# Single replacements in a minibinder against a Nostoc DNA polymerase

The target was a DNA-directed DNA polymerase from Nostoc, possibly a single domain of the enzyme.

Target sequence: MHSLGIHTGADLKTRSLTELTHHFGKAGQYYYKIARAEDDRPVEANRVRKSVGAETSFAQDLSDVGQMLQELEQIAQIVEQRLEQHETQGRTLTLKVKFSDYHQITRSKTMLAPISELSTIFEIAKTLFESIDLENRSIRLLGISLSNLDNAKQLQAIQLPLFQNGNIIF

Starting binder sequence: SRLARKIRELMRRLTRAVRELNRIQNQGGSRAERRAVRREFRRIAAEAEAVLEEYDKTDDPELAELTDNFLFVHQIAERLQAQ

The predicted pose of the binder on its target:
Amino acid sequence: MHSLGIHTGADLKTRSLTELTHHFGKAGQYYYKIARAEDDRPVEANRVRKSVGAETSFAQDLSDVGQMLQELEQIAQIVEQRLEQHETQGRTLTLKVKFSDYHQITRSKTMLAPISELSTIFEIAKTLFESIDLENRSIRLLGISLSNLDNAKQLQAIQLPLFQNGNIIF
Amino acid sequence: SRLARKIRELMRRLTRAVRELNRIQNQGGSRAERRAVRREFRRIAAEAEAVLEEYDKTDDPELAELTDNFLFVHQIAERLQAQ
Repeated sequence: MHSLGIHTGADLKTRSLTELTHHFGKAGQYYYKIARAEDDRPVEANRVRKSVGAETSFAQDLSDVGQMLQELEQIAQIVEQRLEQHETQGRTLTLKVKFSDYHQITRSKTMLAPISELSTIFEIAKTLFESIDLENRSIRLLGISLSNLDNAKQLQAIQLPLFQNGNIIF
Repeated sequence: SRLARKIRELMRRLTRAVRELNRIQNQGGSRAERRAVRREFRRIAAEAEAVLEEYDKTDDPELAELTDNFLFVHQIAERLQAQ
């Protein structure tokens, strides 16, 4: 089980604790413990979702770019529906493309603003897709996933102590 | 790595800006102090976008952890600014 803080890379965890404690003092230790406890639950009890996505394998490989973009938009719609179902949003969008020769590539875009709406998901995915040189290959699979999901529940647990007695403690 | 140093520096600046916002909200501050904090958040965000563009081209687990931590604190900072 690697969900406990003790089992994560000690250098990285110590560095993160040191950074939080350095910048927030004792409140930083509290924030580190609360955040890590939510992330370090035992694997069989780990309920934190890391990504939301959808992908489609085509019965006939796609060679028409217009059709490829139509399928990408349909995948984006499924991703938006799944984000809504899980009441979350992500900050990193990853496009996956598998070609007819089974070569697979991925392209990612990380945003400071959360990604949840169809138009935003499709625009980012389309921009990433257009950056790929297809080299006249057909496409066997397209996929979209979002990661670095918004941890709204974890943020609420951390921020409740911050606002006790009308004071903000950082 | 150079990118790791940039992310760590952005994290230090972000944390300092959050502390300053907390001080202003709890103790009061001048209009100039409030403008300076908002300006620093905007500068951090602009620099972070360039750094994240570079990060998007990497597979380094150390960078992933640093970026996750930065995005987490940035999310807290966004919530505080909205108050």

None of these binders was made or assayed, and all structures and effects on binding are computed predictions.

## Round 1: Leu71Gly

Binder Leu71, which lay against target Asn148 from helix 3, was replaced with glycine. The variant came out far behind the starting design in the prediction and was dropped. It could not be placed reliably on the target. Glycine removes the packing side chain and tends to destabilize helices, and either effect may have contributed.

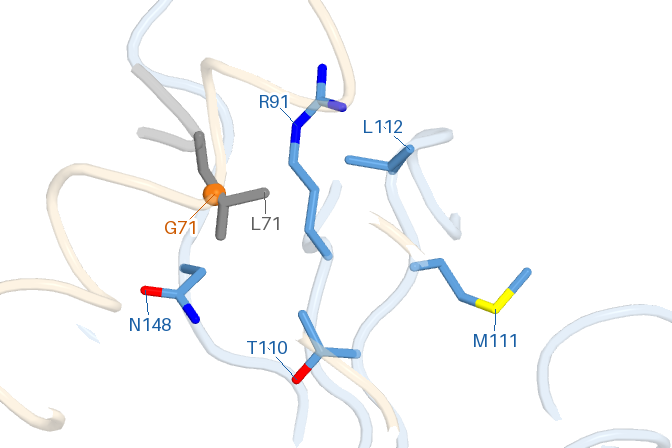
Leu71Gly on the earlier pose, with the old side chain in gray, the new residue in orange and target residues, including Arg91, Leu112 and Asn148, in blue. The close-ups each come from a single predicted structure, whose polar contacts are dashed; the text goes by what most predictions agree on, which may be fewer bonds.

## Round 2: Glu62Tyr

Glu62, in binder helix 3, had no stable contact with the target and was changed to tyrosine. The replacement was predicted to be helpful, and the variant became the best design so far. Tyr62 hydrogen-bonded to the backbone of target Asp40 and rested against Pro42. The binder also moved, bringing its Arg8 against target Asp40 and its Met11 against target Ala37. Tyrosine may have suited this patch by offering both a ring to cover proline and a hydroxyl to reach the backbone.

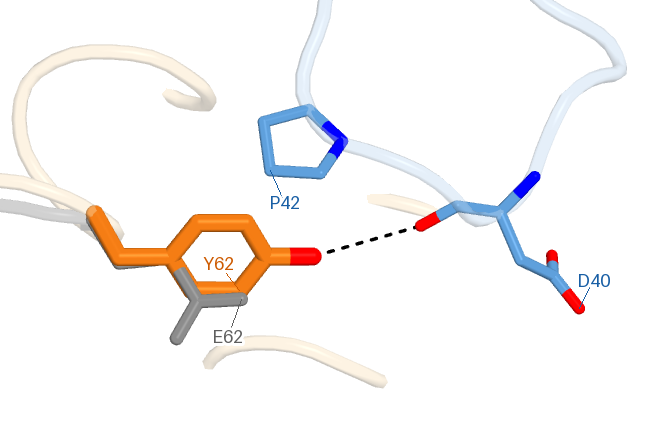
Glu62Tyr near target Asp40 and Pro42, with the earlier binder superposed on the new pose.

## Round 3: Leu71Trp

Binder Leu71, now touching target Arg91, Leu112 and Asn148, was exchanged for tryptophan. Relative to the best design so far, this was predicted to be very harmful, and leucine was retained. No dependable binding mode emerged, possibly because the bulky indole could not fit where leucine had.

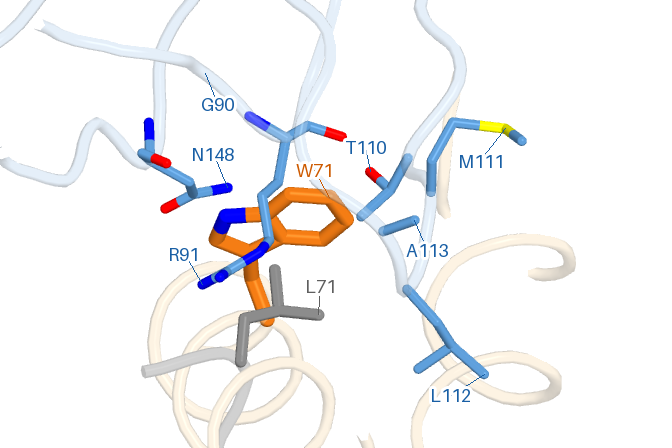
Leu71Trp on the earlier pose, among target Arg91, Leu112 and Asn148.

## Round 4: Arg79Ile

Isoleucine replaced Arg79, which contacted target Leu155 and Gln159 from near the end of binder helix 3. The variant came out ahead in the prediction and was carried forward. Ile79 kept only the contact with Leu155. Elsewhere, binder Gln75 gained packing against target Asp150, and binder Arg8 left target Asp40. A compact hydrocarbon side chain probably matched the target leucine better than a long, charged one.

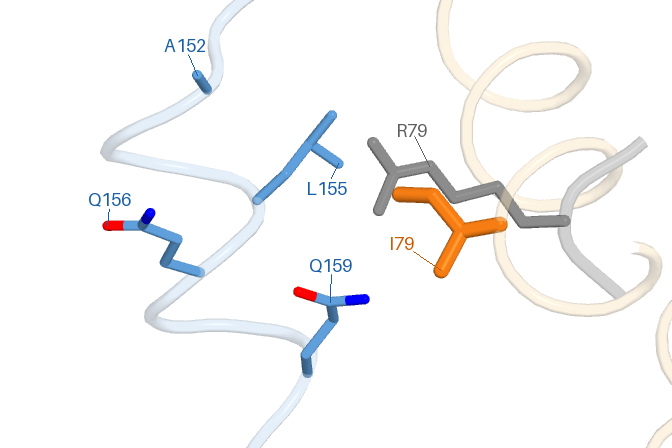
Arg79Ile beside target Ala152, Leu155, Gln156 and Gln159.

## Round 5: Asn69Ala

Asn69 of binder helix 3, which only grazed target Lys33, was shortened to alanine. The prediction put this variant far behind the best design so far, and it was set aside. Its position on the target was uncertain. The faint original contact did not explain so large a loss.

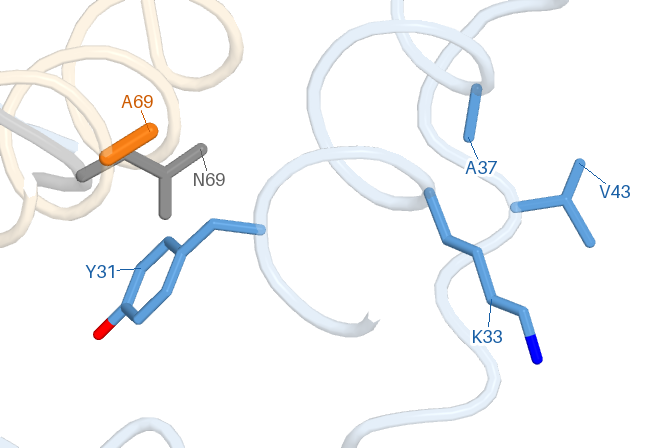
Asn69Ala with target Tyr31, Lys33, Ala37 and Val43.

## Round 6: Asn69Tyr

The same binder asparagine, in marginal contact with target Lys33, was next changed to tyrosine. This replacement was predicted to be strongly harmful and was not kept. The model found no reliable complex. Since both a smaller and a larger residue fared badly, the size or amide group of asparagine may have mattered in a way the contacts did not reveal.

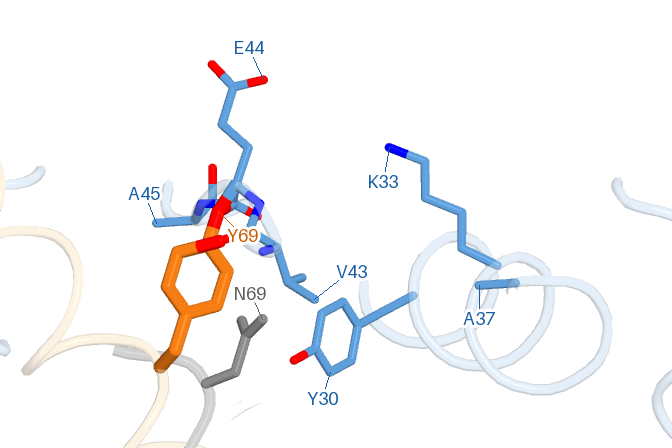
Asn69Tyr with target Tyr30, Lys33, Ala37 and Val43.

## Round 7: Asp56Glu

Glutamate replaced Asp56 in binder helix 2. The aspartate lay along target strand residues Ser108, Lys109 and Thr110, and hydrogen-bonded to both the backbone and the side chain of Thr110. In the prediction the variant fell far behind, so Asp56 stayed. No trustworthy pose was obtained. Because the charge was unchanged, the likely cause was the extra methylene group, which could push the carboxylate out of register with Thr110.

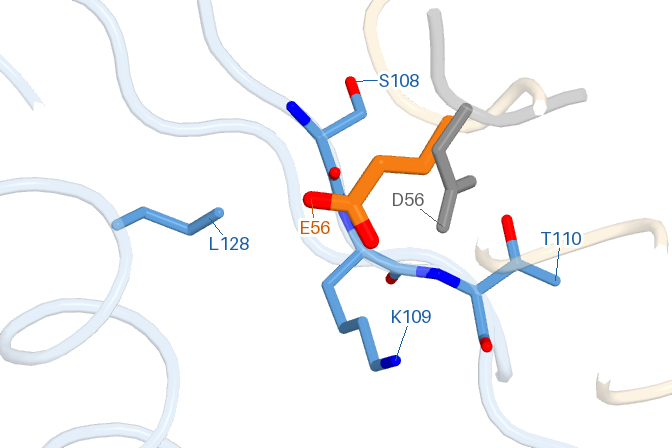
Asp56Glu on the earlier pose, beside target Ser108, Lys109 and Thr110.

## Round 8: Leu71Asn

Binder Leu71, seated against target Arg91 and Asn148, was changed to asparagine. A large harmful effect was predicted, and the replacement was discarded. The variant had no well-defined place on the target. Asparagine is fairly close to leucine in shape, which suggested that the position needed nonpolar character as well as a suitable size.

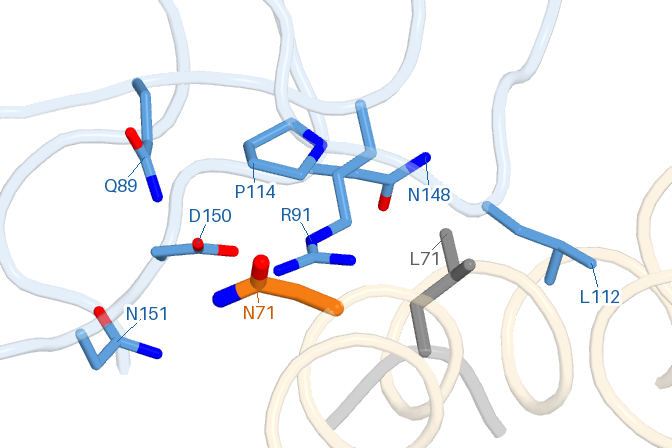
Leu71Asn on the earlier pose, near target Arg91, Leu112, Asn148 and Asp150.

## Round 9: Met11Thr

Met11, in binder helix 1, had no persistent target contact at this stage and was replaced with threonine. The variant came out ahead in the prediction and became the best design so far. Thr11 made no lasting contact either, but the binder shifted, so that its Phe70 met target Leu112 and its Val73 left target Tyr30. The benefit was presumably indirect, as contacts at position 11 could not account for it.

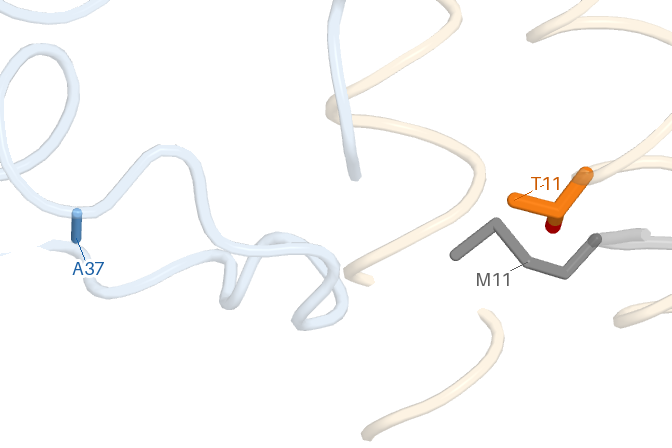
Met11Thr with target Ala37.

## Round 10: Asn26His

Histidine was placed at Asn26, a residue of binder helix 1 with no regular partner on the target. The change was predicted to be harmless but of no clear benefit, and it was not adopted. In a shifted pose, His26 touched target Phe163 and Gly166. These lie near the end of the target chain, where flexibility may limit the value of added packing.

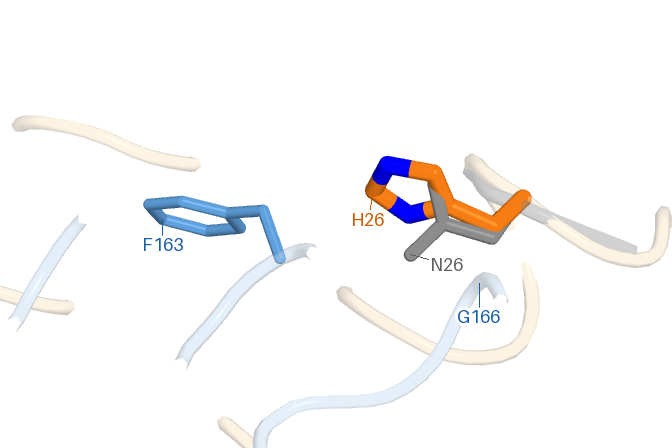
Asn26His near target Phe163 and Gly166, with the earlier binder superposed on the new pose.

## Round 11: Asp56Tyr

Binder Asp56, still lying along target Ser108 to Thr110 and hydrogen-bonded to Thr110, was exchanged for tyrosine. The prediction left the variant far behind the best design so far, and it went no further. It could not be positioned with confidence. The large ring probably crowded the strand and could not reproduce the hydrogen bonds of a short carboxylate.

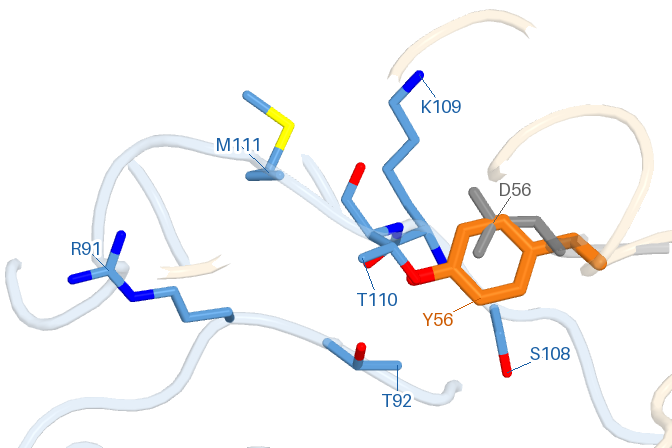
Asp56Tyr on the earlier pose, beside target Ser108, Lys109, Thr110 and Met111.

## Round 12: Leu71Arg

Arginine was substituted for binder Leu71, the neighbor of target Arg91 and Asn148. It was predicted to be severely harmful and was rejected. No convincing bound arrangement resulted. Repulsion from Arg91 may have compounded the loss of leucine's nonpolar fit.

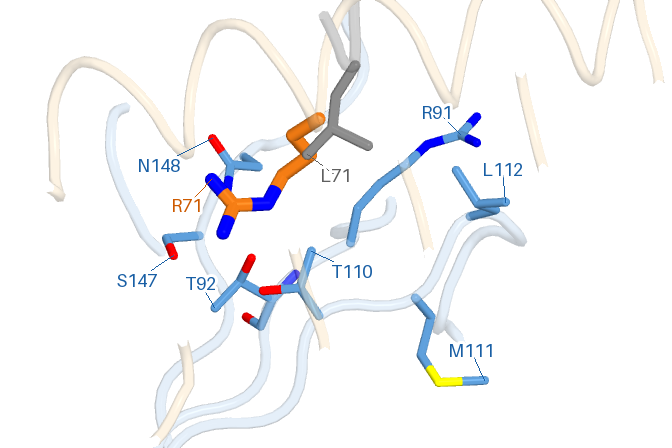
Leu71Arg on the earlier pose, among target Arg91, Thr110, Leu112 and Asn148.

## Round 13: Asn26Arg

Binder Asn26, which still lacked a stable target contact, was changed to arginine. This variant came out about level with the best design so far in the prediction, and asparagine was kept. The pose shifted and Arg26 reached target Asn167. As with histidine, a new contact with the target's terminal segment appeared to add little.

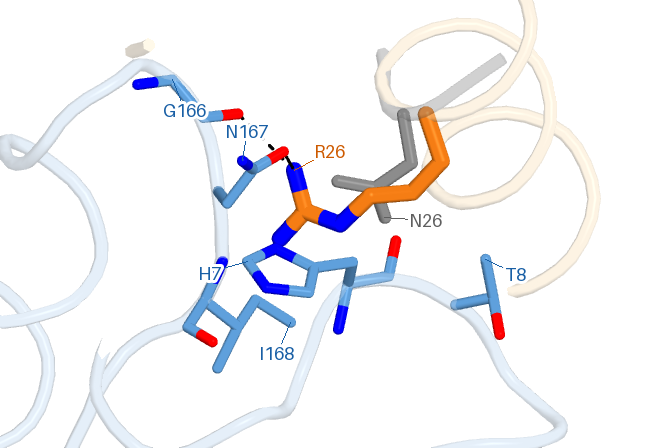
Asn26Arg near target Gly166, Asn167 and Ile168, with the earlier binder superposed on the new pose.

## Round 14: Leu71Glu

Glutamate took the place of binder Leu71, which packed against target Arg91 and Asn148. The variant came out far behind in the prediction and was dropped. Its binding mode was unresolved. Although glutamate could in principle pair with Arg91, charge complementarity apparently did not substitute for a nonpolar side chain of leucine's size.

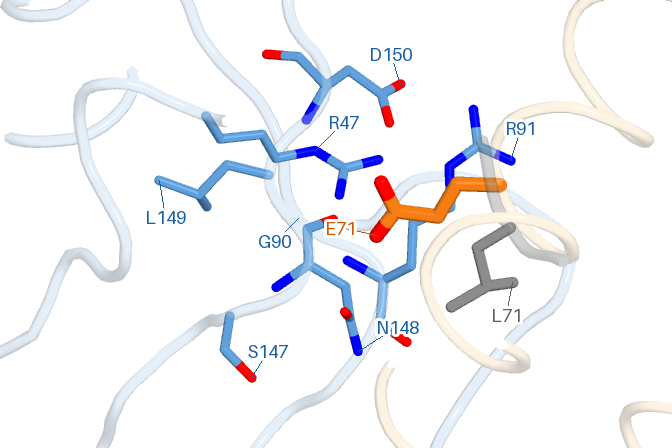
Leu71Glu on the earlier pose, near target Arg91, Asn148 and Asp150.

## Round 15: Asp68Ser

Asp68, in binder helix 3, lightly brushed target Asn148 and was replaced with serine. The replacement was predicted to be helpful and was retained. The binder shifted, and Ser68 formed a hydrogen bond with Asn148. A small, neutral hydroxyl may have approached the amide more easily than a carboxylate, which is costly to strip of water.

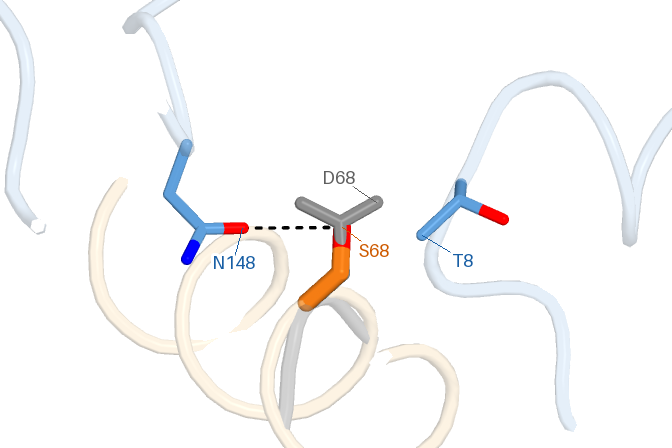
Asp68Ser near target Thr8 and Asn148, with the earlier binder superposed on the new pose.

## Met11Thr/Glu62Tyr/Asp68Ser/Arg79Ile

The best design overall carried Met11Thr/Glu62Tyr/Asp68Ser/Arg79Ile. It came out far ahead of the starting design in the prediction, with a confidently modelled interface.

Final binder sequence: SRLARKIRELTRRLTRAVRELNRIQNQGGSRAERRAVRREFRRIAAEAEAVLEEYDKTDDPYLAELTSNFLFVHQIAEILQAQ

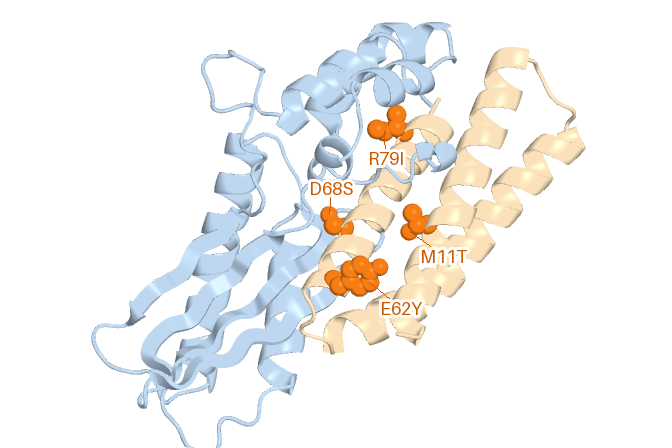
The final complex, with the target in pale blue, the binder in pale orange and the side chains that differ from the start as orange spheres.

The predictions favored an interface carried by binder helices 2 and 3. On helix 2, the short carboxylate of Asp56 hydrogen-bonded to target Thr110. Binder Ala48, Leu52, Phe70 and His74 gathered around target Leu112, while binder Leu71 lay against target Arg91 and Asn148. A second nonpolar group, binder Phe72, Ile76 and Ile79, covered target Leu155, and binder Val18 and Ile76 met target Phe170. Polar contacts joined binder Ser68 to target Asn148, binder Gln75 to the backbone of target Asn151, and binder His74 and Glu78 to target Arg91, the last through a salt bridge. Many of these positions were never varied, so their roles rested on the modelled structure alone.

Among the residues tried, the predictions favored aspartate at binder position 56, a small hydroxyl side chain at 68, leucine at 71 and a branched nonpolar residue at 79. They also favored asparagine at 69, which ended up against target Thr8. Thr11 and Tyr62 were predicted to help when introduced, although neither held a steady contact in the final complex, and new contacts from position 26 brought no clear gain. The changes to avoid, according to the predictions, were lengthening or enlarging Asp56, exchanging Asn69 for alanine or tyrosine, and making Leu71 much smaller, bulkier, polar or charged.